A tryptophan in a loop of the target, a condensation domain-containing protein from Streptomyces, was the landmark of this site, with several arginines and a short stretch of helix around it. The binder was a nanobody, numbered here sequentially along its chain. Every structure was a model and every outcome a prediction, not a measurement.

Target sequence: MADPRGGDHQAQARYFAPLAVLDGEVLTGRQEELAQAVLEAVLLAGLRPYNAEAAADGEETGVGLTPSPGNNSALRVVWQQDAAATAHLPTDLCHAQQAAMHQALRTILAAHRFWIEDGPLGEAPLVLGRTRPGP

Starting nanobody: QWQLVESGGGLVQAGGSLRLSCTASGFTVSDYDIAWYRQTAGNEREWVAFIDTDGDTDYAKSVKGRFTISRDNAKNTVYLQMNSLKPEDTAVYYCATAELFPETISTKVYWGQGTPVTVSS

This is the structural model for those sequences.
């Protein structure tokens, strides 16, 4: 099995896709395909995917994914900051950091031609689809 | 004003064919990525196919090999040729495109009104 830490971001995205899904949610096949595309873009940008296997003590931070309950092809892309990872921060700073990361994610994903629903810049982007394979 | 209008839906027997049309106004269809989605009652819209500005295409696994997306720039129209139709292809079909707004780092997605397709056994 190939080492996912190499330069093959497609393989890394495939490895992390099930691990980055938050709260034990289950993705549809279309959402799973979108998840892999999103995580490839995230990895190319040097951002870390959330890793549920590393999250046992509530210390993980990274790019997480949740399904959209109203759209079985859409994904919410979250800068996930587990409680223990931010326990030393005031609440307003924790929110400011998350909002800044959500804006960065919007920029990265828009540059990769993902469709992003309009909304406040500090909120987790809702990715509606993918029009072009890979970067 | 940007607008997309779908047409060509209808009732067809399983194994039959239909061609859907998506005609754009307010923008040039070859300048933007165009996607087809479909929605069955009580479910979310699901992606079916896309064509990008370079003419590259891709398809959902459930329709690959049966559906073909194409573009006619002179008519400002994108087509979805649907062959070997199955009852599970029954849905309202929508075309969509996205306008990028760099200042708000967002995409405004434009949808047509939809065209219903019924595939009977």
């Amino acid at each position: 099995m190939a080492d996912p830490r190499g330069g093959d971001h497609q393989a890394q995205a495939r490895y992390f896709a099930p691990l980055a899904v938050l709260d034990g949610e289950v993705l549809t096949g279309r959402q799973e395909e979108l998840a892999q595309a999103v995580l490839e873009a995230v990895l190319l940008a040097g951002l870390r995917p959330y890793n549920a296997e590393a999250a046992a003590d509530g210390e993980e931070t990274g790019v997480g994914l949740t399904p959209s309950p109203g759209n079985n092809s859409a994904l919410r892309v979250v800068w996930q900051q587990d409680a223990a990872a931010t326990a030393h921060l005031p609440t307003d700073l924790c929110h400011a950091q998350q909002a800044a990361m959500h804006q960065a994610l919007r920029t990265i994903l828009a540059a990769h031609r993902f469709w992003i629903e309009d909304g406040p810049l500090g909120e987790a982007p809702l990715v509606l689809g993918r029009t072009r394979p890979g970067p | 004003q940007w607008q997309l209008v779908e047409s060509g839906g209808g009732l067809v027997q399983a194994g039959g064919s239909l061609r859907l049309s998506c005609t754009a106004s307010g923008f040039t269809v070859s300048d933007y990525d165009i996607a087809w989605y479909r929605q069955t009652a009580g479910n979310e819209r699901e992606w079916v196919a896309f064509i990008d500005t370079d003419g590259d295409t891709d398809y959902a696994k459930s329709v690959k090999g049966r559906f073909t997306i194409s573009r006619d720039n002179a008519k400002n129209t994108v087509y979805l040729q649907m062959n070997s139709l199955k009852p599970e292809d029954t849905a309202v079909y929508y075309c969509a495109t996205a306008e990028l707004f760099p200042e708000t780092i967002s995409t405004k997605v434009y949808w047509g009104q939809g065209t219903p397709v019924t595939v009977s056994s």

Initially, binder Ala35, Ala98 and Val109 lay against that tryptophan, Trp115. Binder Asp33 paired with target Arg113, and binder Asp52 and Asp54 with target Arg132, while the framework contributed Tyr37, Glu44 and Trp47. Each candidate was made from the best design so far, the parent sequence.

With serine in place of Thr53 in CDR2, the binder likely ranked alongside the parent sequence, which was retained. Threonine had grazed target Arg113 and Arg132, and serine grazed only Arg113. The pose shifted, gaining framework hydrogen bonds to the target backbone but losing some packing on Trp115 and Leu128, perhaps an even trade.

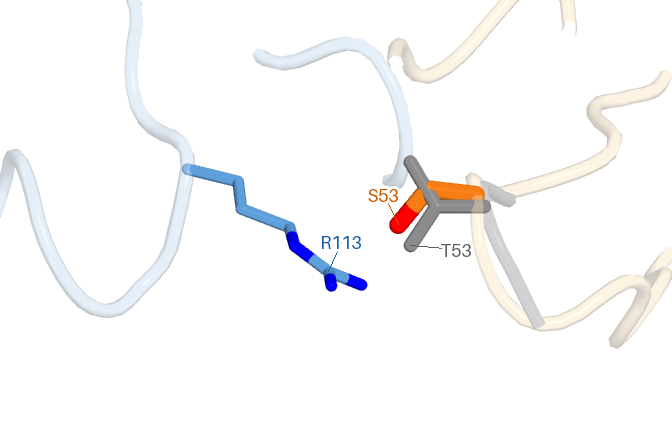
Serine (orange) in place of Thr53 (gray) near target Arg113 (blue), with the old binder laid onto the new pose. Dashes in these pictures mark polar contacts in a single prediction; the description keeps to bonds found in a majority of the models.

Tyrosine in place of Leu100 and methionine in place of Thr107, both in CDR3, strongly favored predicted binding. Leucine had found no steady partner, whereas tyrosine rested against target Ala110, Ala111 and Arg113. Methionine exchanged threonine's packing and backbone hydrogen bond at target Ile116 for contact with Ala110, Arg113 and Phe114. The larger side chains probably covered the helix end better, though their contributions could not be separated. Both were carried forward.

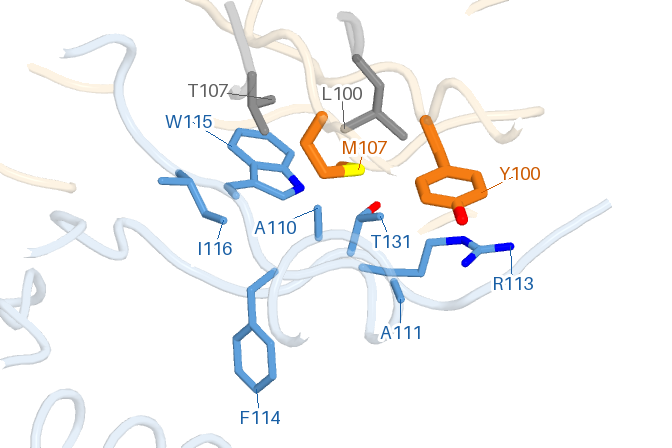
Tyrosine in place of Leu100 and methionine in place of Thr107, near target Ala110, Arg113 and Phe114.

Predicted binding after putting tyrosine in place of Asp33 in CDR1 and valine in place of Ser106 in CDR3 was far weaker. Aspartate had hydrogen-bonded to target Thr131, while serine only brushed Ala110. The candidate could not be placed reliably, so crowding by the new ring remained a guess.

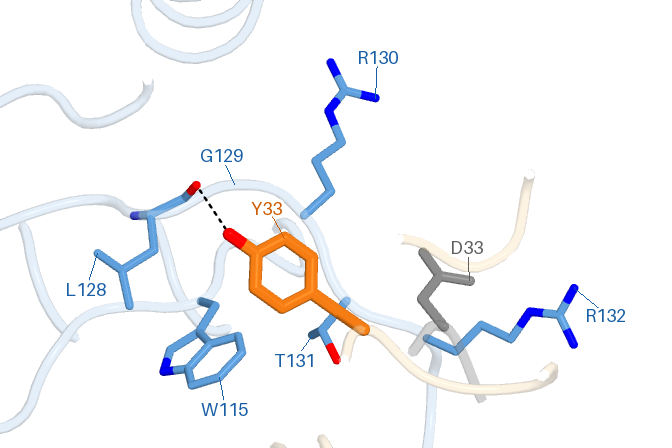
Tyrosine in place of Asp33, near target Trp115, Thr131 and Arg132.

Asparagine in place of Tyr32 in CDR1, with threonine in place of Ser106, was expected to strengthen the complex, and both entered the parent sequence. Neither residue at 32 touched the target steadily, and threonine skimmed target Ala110 just as serine had. Binder Asp33 gained packing against target Arg132, but the mutated residues' own contacts did not explain the improvement.

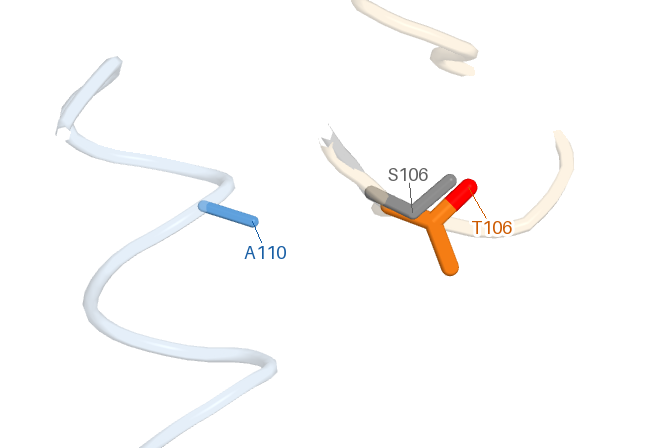
Threonine in place of Ser106, beside target Ala110.

Computationally, the binder carrying lysine in place of Tyr100 and phenylalanine in place of Met107 bound far less favorably than the parent sequence. The outgoing pair had covered target Ala110, Ala111, Arg113 and Phe114, and no trustworthy pose emerged without them. A positive charge near Arg113 or a rigid ring replacing flexible methionine might have been responsible.

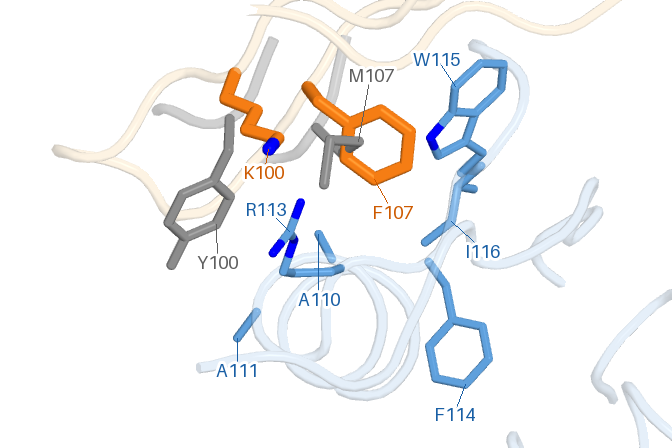
Lysine in place of Tyr100 and phenylalanine in place of Met107, near target Ala110, Arg113 and Phe114.

With leucine in place of Thr106, the binder likely ranked far below the parent sequence. Threonine's light touch on target Ala110 disappeared. Binder Tyr100 also lost target Ala111, Asp33 lost its packing on Arg132, and Met107 traded Arg113 for Trp115 and Ile116. The bulkier residue may have changed how CDR3 sat.

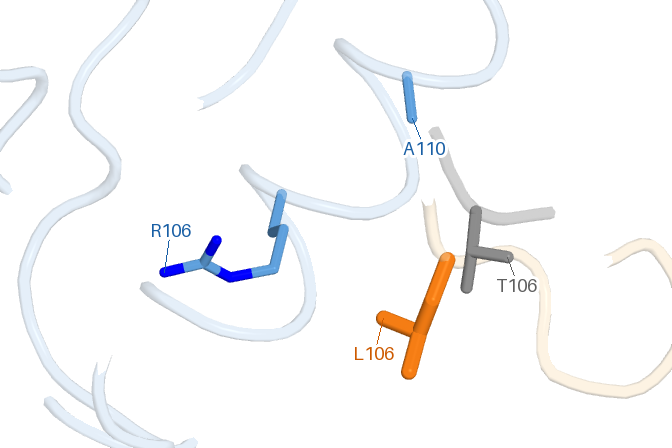
Leucine in place of Thr106, near target Arg106 and Ala110.

Asparagine in place of Asp52 in CDR2 favored predicted binding and was kept. By this stage the aspartate no longer paired with target Arg132 and scarcely reached Thr131, whereas asparagine hydrogen-bonded to the Thr131 backbone. An amide can donate a hydrogen bond where a carboxylate cannot, which plausibly outweighed the packing lost elsewhere on target Arg132 and Ala111.

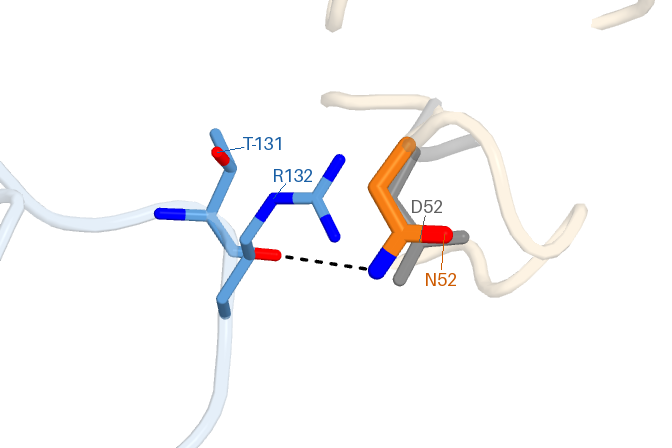
Asparagine in place of Asp52, beside target Thr131 and Arg132.

Modelled binding after putting glutamate in place of Phe50 in CDR2 and isoleucine in place of Ala98 in CDR3 was much weaker. Glutamate exchanged the ring's packing on target Thr131 for a salt bridge with Arg30 and a hydrogen bond to the Arg132 backbone. Isoleucine, like alanine, lay against target Trp115. However, polar links from binder Asp33, Asn52 and Thr53 to target Thr131 or Arg132 broke, apparently costing more than the new bonds returned.

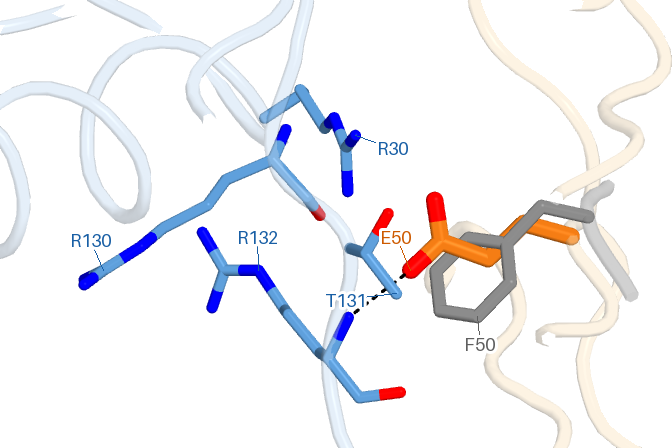
Glutamate in place of Phe50, near target Arg30, Thr131 and Arg132.

Isoleucine in place of Thr97 and arginine in place of Tyr100, both in CDR3, were expected to weaken the complex greatly. Position 97 remained at the fringe of target Trp115. Arginine hydrogen-bonded to the backbone of target Arg113, but gave up Ala110 and brought like charges together. Repulsion may have contributed, and a new salt bridge from binder Lys108 to target Asp118 did not rescue the candidate.

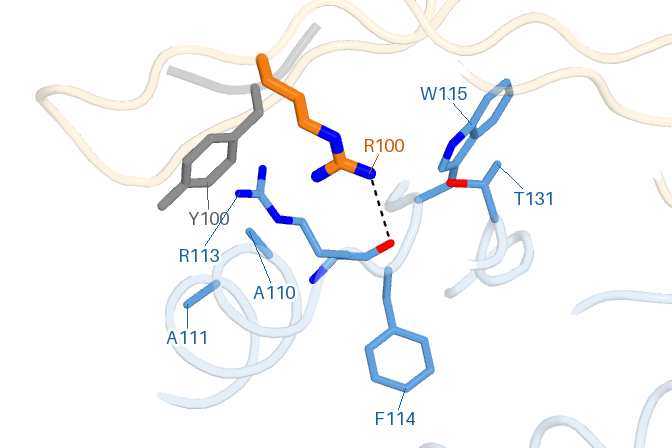
Arginine in place of Tyr100, near target Ala110, Ala111 and Arg113.

Computationally, the binder carrying tryptophan in place of Thr53 and phenylalanine in place of Ala98 bound much less favorably than the parent sequence. Tryptophan reached target Gly134 and Pro135 but sacrificed threonine's hydrogen bond to Arg132, while phenylalanine stayed on Trp115. The binder's Asp33 salt bridge to target Arg132 and Asn52 bond to Thr131 also went, suggesting that the added bulk disturbed this polar network.

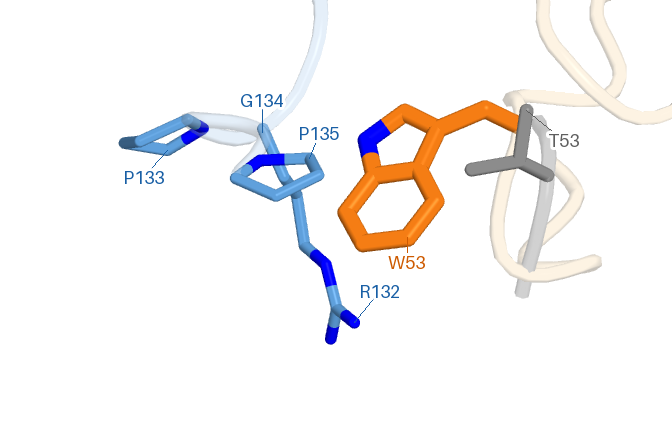
Tryptophan in place of Thr53, near target Arg132, Gly134 and Pro135.

With arginine in place of Asp58 in CDR2 and phenylalanine in place of Val109 in CDR3, the binder likely ranked far below the parent sequence. Aspartate had made no lasting contact, while valine had nestled against target Trp115 and Leu128. A ring may have been too large there, but the pose was too uncertain to blame either mutation.

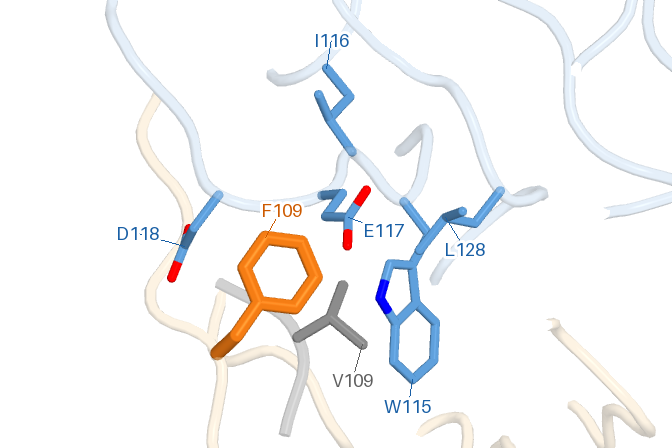
Phenylalanine in place of Val109, near target Trp115 and Leu128.

Leucine in place of Phe50 and phenylalanine in place of Asn52 disfavored predicted binding. Leucine lost hold of target Thr131, and the new ring leaned on Arg132 instead of bonding to the Thr131 backbone. Binder Asp56 gained a salt bridge with Arg132 and Asp33 a bond to its backbone, which seemingly did not make up for the polar contacts that Asp33 and Thr53 lost.

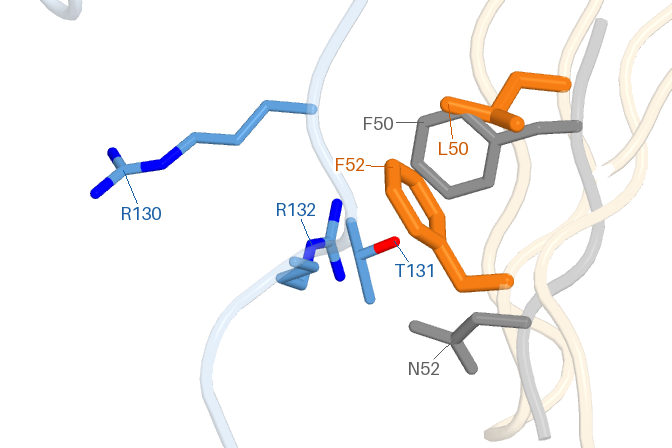
Leucine in place of Phe50 and phenylalanine in place of Asn52, near target Thr131 and Arg132.

Computed binding after putting isoleucine in place of Ala35 in CDR1 and aspartate in place of Asn52 was weaker. Isoleucine kept target Trp115 and added Thr131, and binder Arg45 paired with target Glu117. Aspartate, however, forfeited the bond to the Thr131 backbone. Given the earlier comparison at 52, that reversal could account for the decline, leaving isoleucine's effect unresolved.

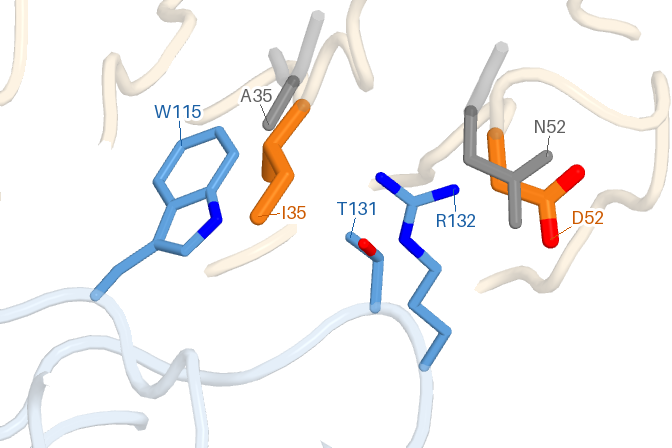
Isoleucine in place of Ala35 and aspartate in place of Asn52, near target Trp115 and Thr131.

Threonine in place of Asp33, with valine in place of Asn52, was expected to weaken the complex sharply. Threonine touched target Trp115 and Thr131 and bonded to the Arg132 backbone, but lacked aspartate's salt bridge and its hydrogen bond to Thr131. Valine merely brushed Thr131 and Arg132. Binder Asp56 paired with Arg132 as Thr53 let go, probably a poor substitute for the original network.

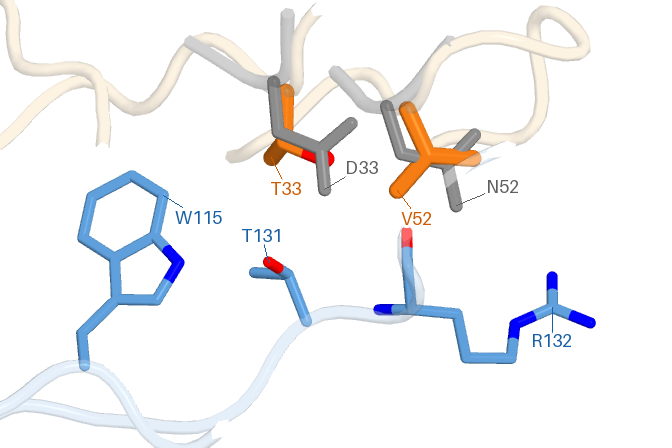
Threonine in place of Asp33 and valine in place of Asn52, near target Trp115, Thr131 and Arg132.

Computationally, the binder carrying tyrosine in place of Asn52 and glutamine in place of Tyr100 bound far less favorably than the parent sequence. The new tyrosine lay against target Thr131 and Arg132 without the backbone bond, and Arg132 again exchanged its links to binder Asp33 and Thr53 for Asp56. Glutamine held neither target Ala110 nor Arg113, so both patches appeared to suffer.

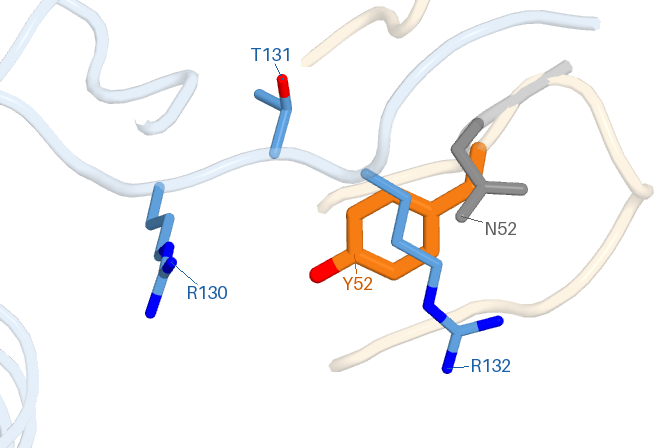
Tyrosine in place of Asn52, near target Arg130, Thr131 and Arg132.

The best design overall carried Asn32, Asn52, Tyr100, Thr106 and Met107. It was predicted to bind far better than the starting nanobody, with a confidently modelled interface.

Final sequence: QWQLVESGGGLVQAGGSLRLSCTASGFTVSDNDIAWYRQTAGNEREWVAFINTDGDTDYAKSVKGRFTISRDNAKNTVYLQMNSLKPEDTAVYYCATAEYFPETITMKVYWGQGTPVTVSS

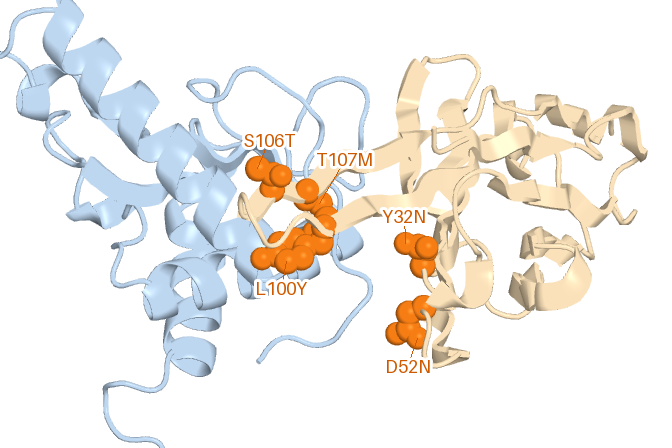
The final complex, with the target pale blue, the binder pale orange and side chains that differ from the start as orange spheres.

The predictions favored large, uncharged CDR3 side chains, Tyr100 and Met107, over target Ala110, Arg113 and Phe114. At target Thr131 and Arg132 they favored a compact polar set of acidic Asp33, amide Asn52 and hydroxyl-bearing Thr53, with Phe50 packing alongside. Small nonpolar Ala35, Ala98 and Val109 accommodated target Trp115, while framework Tyr37 and residues 44 to 47 held neighboring parts of the target.

The clearest things to avoid were leucine at binder position 106 and aspartate at 52, each compared in isolation. Positive charge or glutamine at 100, replacement of Asp33 or Phe50, hydrophobic or aromatic residues at 52, and extra bulk at 53, 98 or 109 also accompanied weaker predicted binding, though only in paired mutations. New salt bridges did not compensate in any candidate that gave up the helix packing or the bond to the Thr131 backbone.